# Reading a nanobody interface on a bacterial nucleotidyl transferase domain

The surface covered by this nanobody combines helices bearing hydrophobic side chains, strands carrying acidic ones, and neighbouring loops. It belongs to a bacterial polymerase nucleotidyl transferase domain-containing protein. Every structure and binding effect here is computed, and none is measured.

Target: MYKLCRVDIEQSGKIYEQLRELANLLKSEHKVNKVYLYGSFARGDFNEGSDIDLIIVGEFQGKMPQRIKKIFDLTSLPVEPLVYTEAEFEQMKQRPFLKQVLATAKEL

Starting nanobody: EVQLVESGGGLVQPGGSLRLSCTTSTSSFFVMSMGWYRQAPGKQRELVASISLRGFTNYADSMKGRFTISRDNARNTVFLEMNNLTTEDTAVYYCNARAYGPAGYFEEYWGQGTQVTVSS

Co-folded model of the target and the binder:
């Protein structure tokens, strides 16, 4: 269950609080070990059209699309999550995309 | 291998319109976001527009109101409608995609580019 909402720039502090709440829920109830914020929200230069870029690491079954759907069911925020198992994350850290984004990511 | 196949570029007069399209060469990729960048001679590549899997769009300030990005998720295809073109829009336009591939890697992919030339 989710309803997509565009970012309200004038309430950016509320959005970060909501992201922290989502990360806490994921860790406490969904076997998530780590949640990283990257992209414009990590840098602070987002706008109303921006997605909220997340990397989620934990215990997951199935393929990436099914894992992403589970995240969409938990939040109305305009997140674009990548959802890895710990083993996958350790392997993917060596790839160009994750090397670049993890350099400036913020752990939630 | 993964290829982004671009089409729709060409020569157009000022005030004219073009529609660019870009499709992945295979349906085995899970495509999260897609977008268009451009590079004019002697300038840096710049974002034109991007669109997320859920349909959120982001436009560079200078393109607002003239360009429209859209996507067809079933065909992994992104479109750029360009209206009221001026000579300042002359550039090579590159398709971009961030996707999860068959090897399990999430990577960023670029097309070879399509030339858009606005000249009277």
């Amino acid at each position: 269950m989710y309803k997509l909402c565009r970012v309200d720039i004038e309430q950016s502090g509320k959005i970060y609080e909501q992201l922290r709440e989502l990360a806490n829920l994921l860790k406490s109830e969904h076997k998530v070990n780590k949640v990283y914020l990257y992209g414009s929200f990590a840098r602070g230069d987002f706008n109303e059209g921006s997605d909220i870029d997340l990397i989620i690491v934990g215990e997951f079954q199935g393929k990436m699309p099914q894992r992403i759907k589970k995240i969409f069911d938990l939040t109305s925020l305009p997140v674009e999550p990548l959802v890895y198992t710990e083993a996958e994350f350790e392997q993917m850290k060596q790839r160009p995309f994750l090397k670049q984004v993890l350099a400036t990511a913020k752990e939630l | 291998e993964v290829q982004l196949v671009e089409s729709g570029g060409g020569l157009v007069q000022p005030g004219g319109s073009l529609r660019l399209s870009c499709t992945t060469s295979t349906s085995s990729f899970f495509v999260m976001s897609m977008g268009w960048y451009r590079q004019a001679p002697g300038k840096q590549r710049e974002l034109v527009a991007s669109i997320s899997l859920r349909g959120f769009t982001n436009y560079a300030d200078s393109m607002k109101g003239r360009f429209t990005i859209s996507r067809d998720n079933a065909r992994n295809t992104v479109f750029l409608e360009m209206n009221n073109l001026t000579t300042e829009d002359t550039a090579v336009y590159y398709c971009n995609a961030r996707a999860y591939g068959p090897a399990g890697y999430f990577e960023e992919y670029w097309g070879q580019g399509t030339q858009v030339t606005v000249s009277s």

Numbering is sequential along each chain and follows no antibody scheme. Replacements are always in the binder, and each variant is built on and compared with the current lead, initially the starting nanobody.

## p.Ser52Gly/p.Arg54Asp/p.Arg98Lys

Problem: What does p.Ser52Gly/p.Arg54Asp/p.Arg98Lys do across CDR2 and CDR3?

Solution: It gives a large predicted loss, with no reliable pose. In the current lead, Ser52 grazes target Asp51, Arg54 lies against target Leu4 and Phe72 and hydrogen-bonds to the Leu77 backbone, and Arg98 forms salt bridges with target Asp53 and Glu80. Aspartate near this acidic surface may be repelled, but no replacement is isolated.

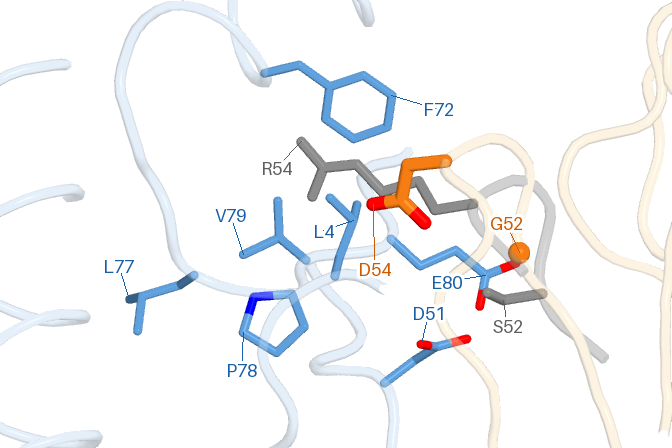
p.Arg54Asp and p.Ser52Gly near target Asp51, Phe72 and Leu77, with old side chains gray, new ones orange and target residues blue. The close-ups each come from a single predicted structure, whose polar contacts are dashed; the description keeps to bonds found in a majority of the models.

## p.Arg54Tyr

Problem: How does p.Arg54Tyr fare in CDR2?

Solution: The variant is predicted to bind more weakly and cannot be placed with confidence. Tyrosine probably cannot reproduce arginine's flexible reach past target Phe72 to the Leu77 backbone.

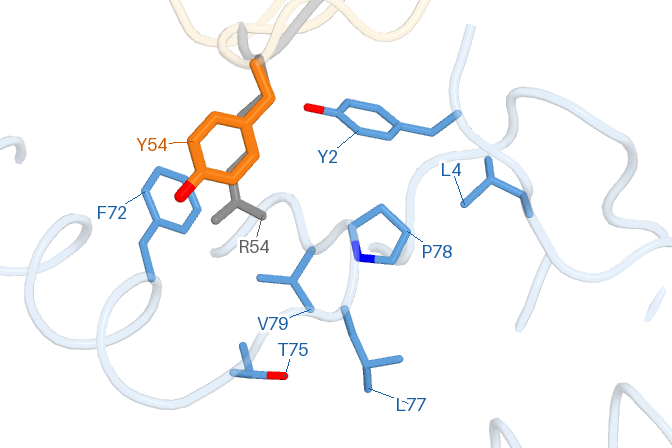
p.Arg54Tyr beside target Leu4, Phe72 and Leu77.

## p.Met32His/p.Asn58Gln/p.Tyr105Gln

Problem: What follows from p.Met32His/p.Asn58Gln/p.Tyr105Gln, spanning all three CDRs?

Solution: Predicted binding is about the same. His32 gives up methionine's contact with target Ile68 but hydrogen-bonds to Glu80 and the Pro81 backbone. Gln58 loses the hydrogen bond to target Asn47, and Gln105 keeps target Arg95 but leaves Met92. Binder Tyr100 reaches target Tyr84 while Arg98 loses its salt bridges, so gains and losses may cancel.

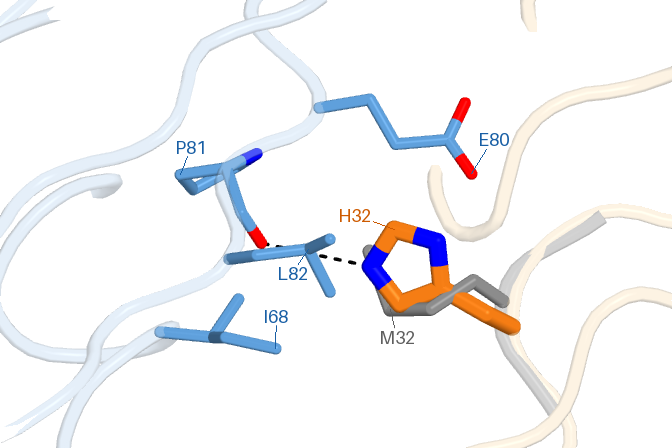
p.Met32His among target Ile68, Glu80 and Pro81.

## p.Phe30Leu/p.Ser52Arg

Problem: How does p.Phe30Leu/p.Ser52Arg affect CDR1 and CDR2?

Solution: The pair is predicted to bind worse, and its pose is uncertain. Leucine may cover target Pro65 and Ile68 less fully than Phe30, or arginine may crowd the space beside target Asp51.

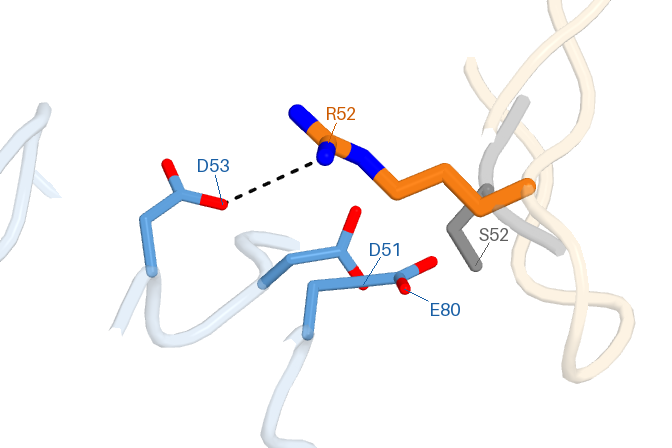
p.Ser52Arg near target Asp51, Asp53 and Glu80.

## p.Met32Tyr

Problem: What comes of p.Met32Tyr in CDR1?

Solution: The result is a predicted loss, without a dependable pose. Met32 fits against target Ile68 and Glu80. The smaller histidine ring is tolerated in combination, so tyrosine may be too large.

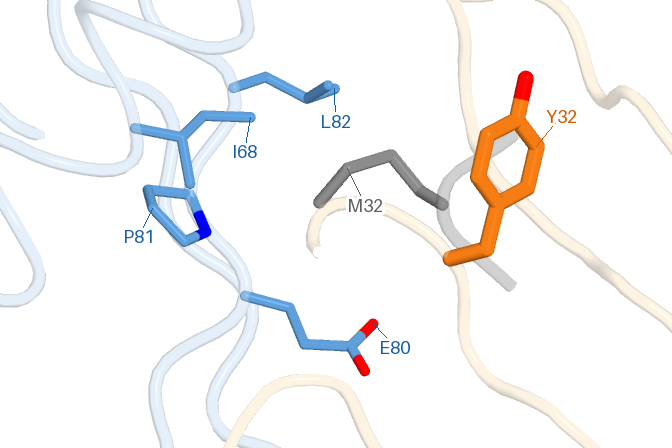
p.Met32Tyr beside target Ile68, Glu80 and Leu82.

## p.Ser33Asn

Problem: What does p.Ser33Asn change in CDR1?

Solution: Predicted binding is essentially unchanged. Serine only brushes target Glu80, whereas asparagine hydrogen-bonds to target Asp51. That bond may merely replace one made with water.

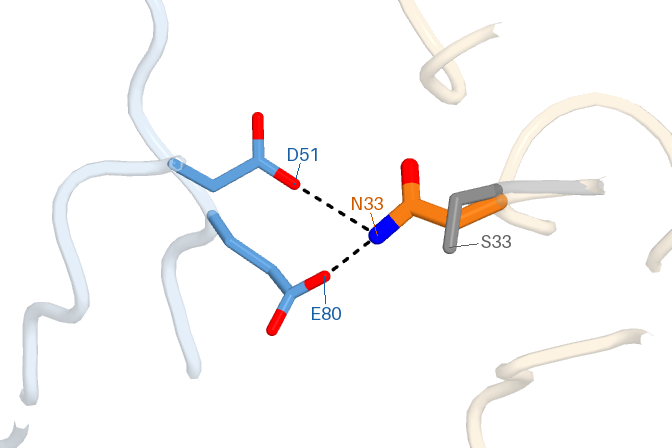
p.Ser33Asn near target Asp51 and Glu80, with the old binder laid onto the new pose.

## p.Arg54Trp

Problem: What happens with p.Arg54Trp in CDR2?

Solution: It is predicted to bind more weakly, and no convincing pose emerges. As with tyrosine, a rigid ring seems a poor substitute for a charged hydrogen-bond donor reaching the target's Leu77 backbone.

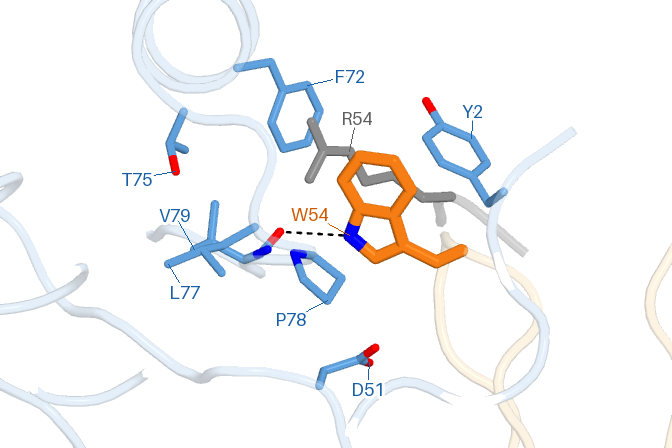
p.Arg54Trp near target Phe72, Thr75 and Leu77.

## p.Phe56Arg/p.Tyr105Trp

Problem: How does p.Phe56Arg/p.Tyr105Trp compare with the current lead?

Solution: Predicted binding stays level. In CDR2, Arg56 keeps target Pro78 but trades contact with Leu4, Cys5 and Arg6 for a salt bridge to Asp51 and a hydrogen bond to the Ser50 backbone. Trp105 adds target Gln91 to Met92 and Arg95, and binder Arg54 bonds to the target's Val79 backbone. The new contacts may simply offset the lost packing.

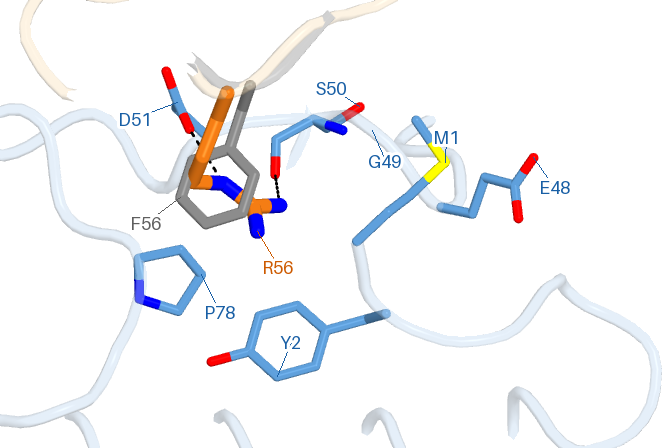
p.Phe56Arg beside target Ser50, Asp51 and Pro78.

## p.Phe29Ser/p.Ser33Arg/p.Ala103Gly

Problem: What does p.Phe29Ser/p.Ser33Arg/p.Ala103Gly bring to CDR1 and CDR3?

Solution: The variant is predicted to bind more tightly and becomes the current lead. Arg33 forms salt bridges with target Asp51 and Glu80, and its backbone bonds to Glu80, which binder Arg98 releases. Binder Arg98 and Glu107 reach target Phe97, and Arg54 bonds to the Val79 backbone. Positions 29 and 103 make no lasting contact, so charge pairing is a plausible cause, though it is not isolated.

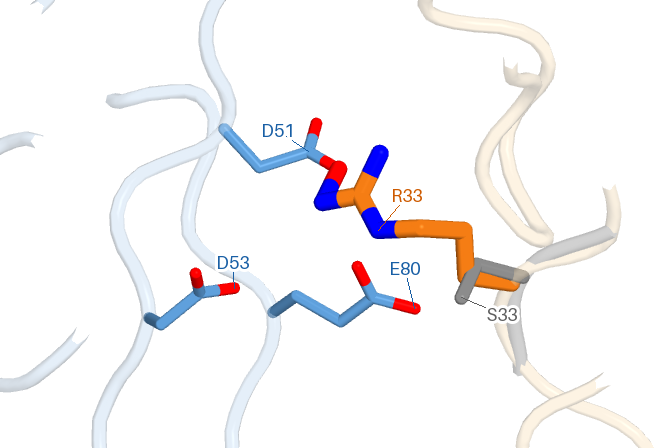
p.Ser33Arg near target Asp51, Asp53 and Glu80.

## p.Phe30Met/p.Tyr100Met

Problem: What is the effect of p.Phe30Met/p.Tyr100Met?

Solution: No clear change in binding is predicted. Met30 retains target Pro65 and Ile68 and adds Met64, while Met100 keeps tyrosine's contact with Met64. Binder Arg98 also gains a hydrogen bond to target Tyr38. Flexible methionine seems able to cover this hydrophobic helix much as the rings do.

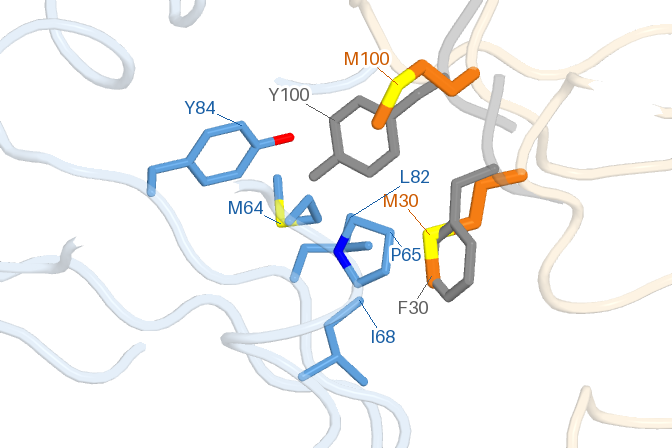
p.Phe30Met and p.Tyr100Met near target Met64, Pro65 and Ile68.

## p.Asn58Tyr/p.Tyr105Leu

Problem: Where does p.Asn58Tyr/p.Tyr105Leu leave the design?

Solution: It is predicted to bind worse. Tyr58 rests on target Asn47 and Gly49, which asparagine only skims, and Leu105 keeps target Met92 and Arg95. However, target Glu80 switches from binder Arg33 to Arg98, and binder Glu107 loses its salt bridge to target Arg95. These shifts may outweigh the added packing.

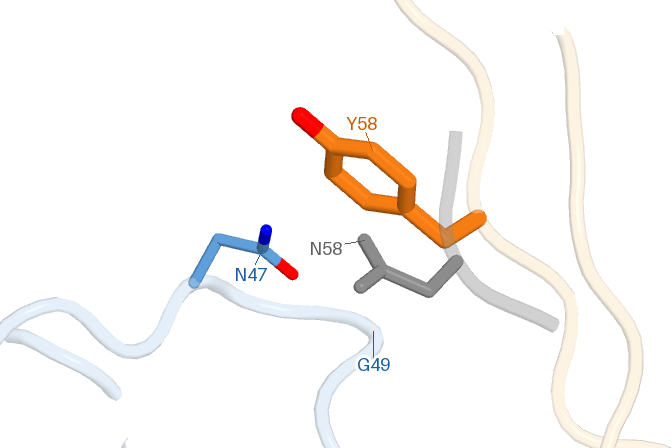
p.Asn58Tyr beside target Asn47 and Gly49.

## p.Asn58Thr/p.Phe106Leu/p.Glu107Phe

Problem: How does p.Asn58Thr/p.Phe106Leu/p.Glu107Phe perform?

Solution: A large loss is predicted, and the pose is unresolved. Asn58 is peripheral, but in CDR3 Phe106 covers target Leu82 and Phe97, while Glu107 pairs with target Arg95 and bonds to the Phe97 backbone. Shrinking a hydrophobic anchor and removing the neighbouring charge could both contribute.

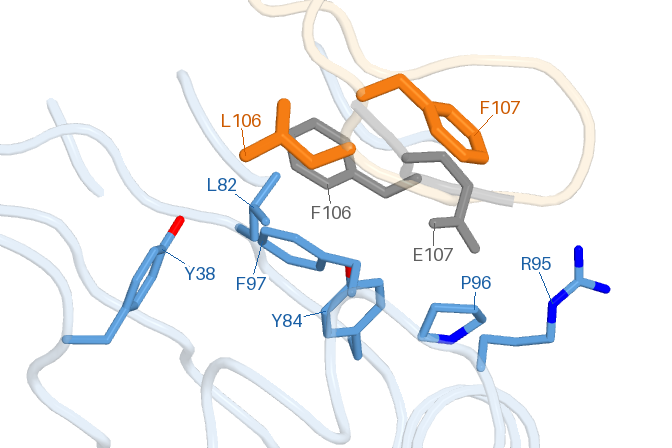
p.Phe106Leu and p.Glu107Phe near target Leu82, Arg95 and Phe97.

## p.Arg54Tyr/p.Gly104Thr

Problem: What does p.Arg54Tyr/p.Gly104Thr do to the current lead?

Solution: The pair is predicted to bind more weakly. Tyr54 still lies on target Leu4 and Phe72, and bonds to Asp51 and the Pro78 and Val79 backbone, but loses the Leu77 bond. Thr104 lacks glycine's faint contact with target Met92. Extra hydrogen bonds may not make up for arginine's charge and reach, though threonine could also contribute.

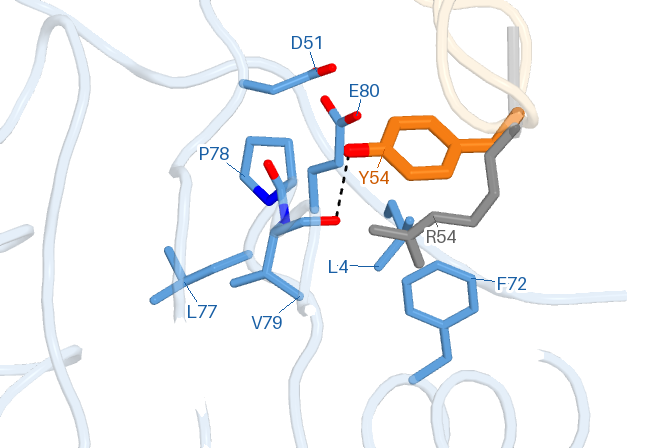
p.Arg54Tyr among target Asp51, Phe72, Pro78 and Val79.

## p.Arg33Thr/p.Tyr100Phe/p.Glu107Gln

Problem: What results from p.Arg33Thr/p.Tyr100Phe/p.Glu107Gln?

Solution: This variant shows a predicted loss. Thr33 makes hydrogen bonds to target Asp51 and Glu80 in place of salt bridges, and Gln107 loses hold of target Arg95, Pro96 and Phe97. Phe100 adds target Leu82 to Met64, and binder Arg98 regains Glu80, but these apparently do not compensate for the lost charges.

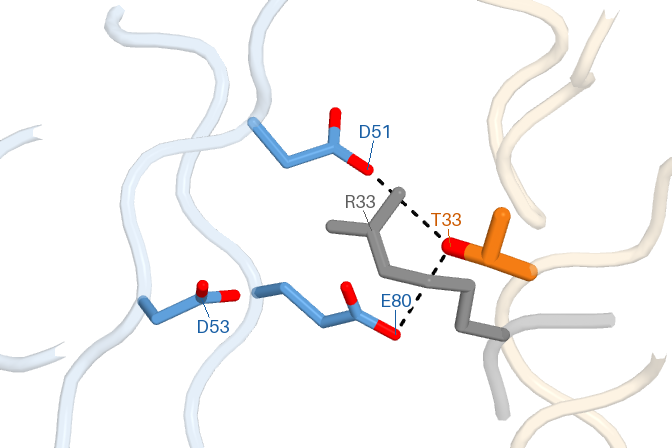
p.Arg33Thr near target Asp51, Asp53 and Glu80.

## p.Gly101Ala

Problem: What does p.Gly101Ala do in CDR3?

Solution: It is predicted to bind much more tightly and becomes the current lead. Neither residue touches the target steadily. Elsewhere, binder Phe30 reaches target Lys69, Arg54 exchanges the target's Val79 backbone for that of Thr75, and Arg98 leaves target Phe97 and regains Glu80, while Arg33 loses its backbone bond. These shifts hardly explain so large a predicted gain. Alanine allows fewer backbone conformations and may steady the loop.

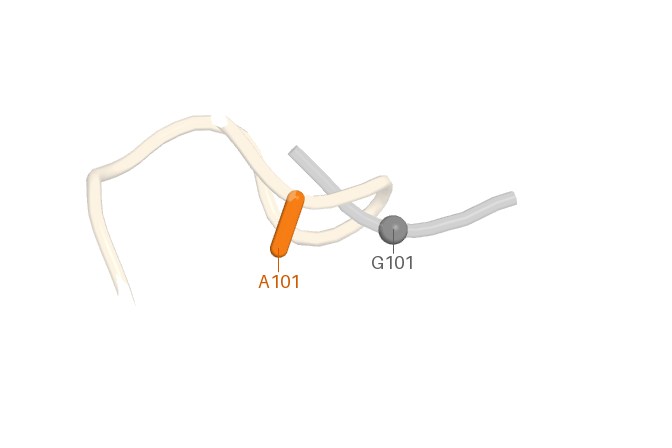
p.Gly101Ala, with no target residue close enough to be drawn.

## p.Val31Ile/p.Gly103Ala

Problem: How does p.Val31Ile/p.Gly103Ala, which restores the original alanine, fare?

Solution: It gives a predicted gain and is carried forward as the current lead. Position 31 in CDR1 makes no steady contact, and Ala103, like glycine, only grazes target Met92. Binder Phe56 gains target Leu77, while Phe30 leaves Lys69. The contacts offer little explanation, and either replacement might act through loop shape.

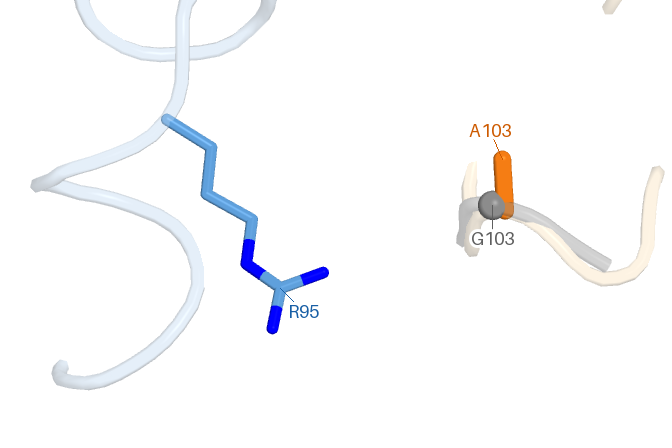
p.Gly103Ala near target Arg95.

## p.Phe30Tyr

Problem: What does the added hydroxyl of p.Phe30Tyr do?

Solution: The variant is predicted to bind worse. The ring still covers target Pro65 and Ile68, and binder Tyr105 gains target Met92, but Arg54 loses a bond to the target's Phe72 backbone. The hydroxyl finds no hydrogen-bond partner on the target and may suit this nonpolar patch poorly.

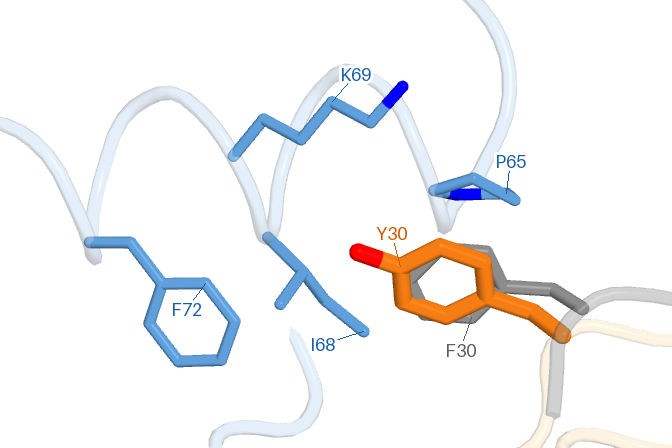
p.Phe30Tyr beside target Pro65, Ile68 and Lys69.

## p.Arg33Tyr/p.Tyr100Ala/p.Tyr105Ala

Problem: What follows from p.Arg33Tyr/p.Tyr100Ala/p.Tyr105Ala?

Solution: It is predicted to bind far more weakly, with no trustworthy pose. Tyr33 cannot form arginine's salt bridges with target Asp51 and Glu80, and the alanines remove rings that cover target Met64, Leu82 and Phe97. The individual costs cannot be separated.

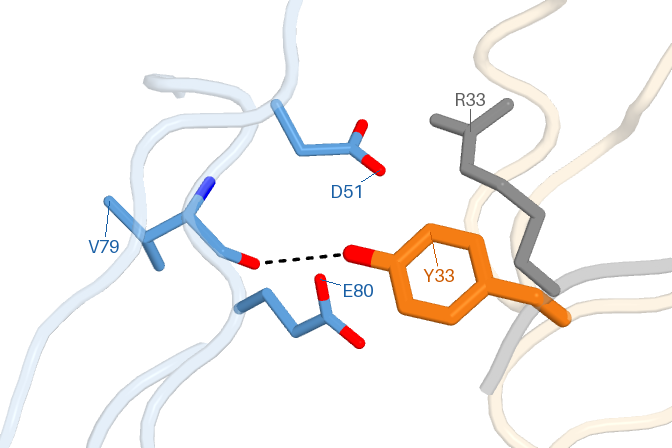
p.Arg33Tyr near target Asp51, Val79 and Glu80.

## The resulting design

The best design carries p.Phe29Ser/p.Val31Ile/p.Ser33Arg/p.Gly101Ala. It has a confidently modelled interface and is predicted to bind far better than the starting nanobody.

Final nanobody: EVQLVESGGGLVQPGGSLRLSCTTSTSSSFIMRMGWYRQAPGKQRELVASISLRGFTNYADSMKGRFTISRDNARNTVFLEMNNLTTEDTAVYYCNARAYAPAGYFEEYWGQGTQVTVSS

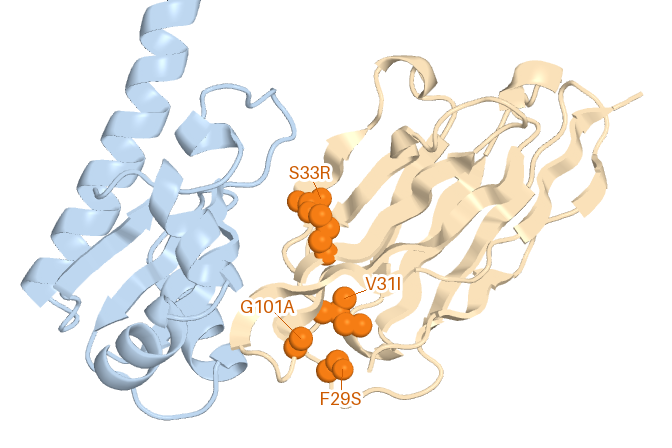
The final complex, with the target pale blue, the binder pale orange and side chains that differ from the start as orange spheres.

## What this target wants from a binder

The predictions favor positive charge facing the target's acidic patch, with binder Arg33 pairing with Asp51 and Glu80, and Arg98 with Asp53 and Glu80. They also favor arginine at binder position 54, bonding to the target backbone at Phe72, Thr75 and Leu77. Every variant replacing it is predicted to bind worse.

Around these charges, the models favor hydrophobic cover. Binder Phe30 and Met32 meet the target helix around Ile68, Phe56 lies on Leu77 and Pro78, and Tyr100, Tyr105 and Phe106 cover Met64, Leu82 and Phe97. Methionines at 30 and 100 are tolerated together, and positions 56 and 105 accept some variety. Alanine is favored over glycine at 101, despite making no steady contact.

The predictions argue against tyrosine at binder position 30 or 32 and against aromatic rings at 54. On evidence from combined replacements only, they also discourage removing the charges at 33 and 107 or trimming the CDR3 rings.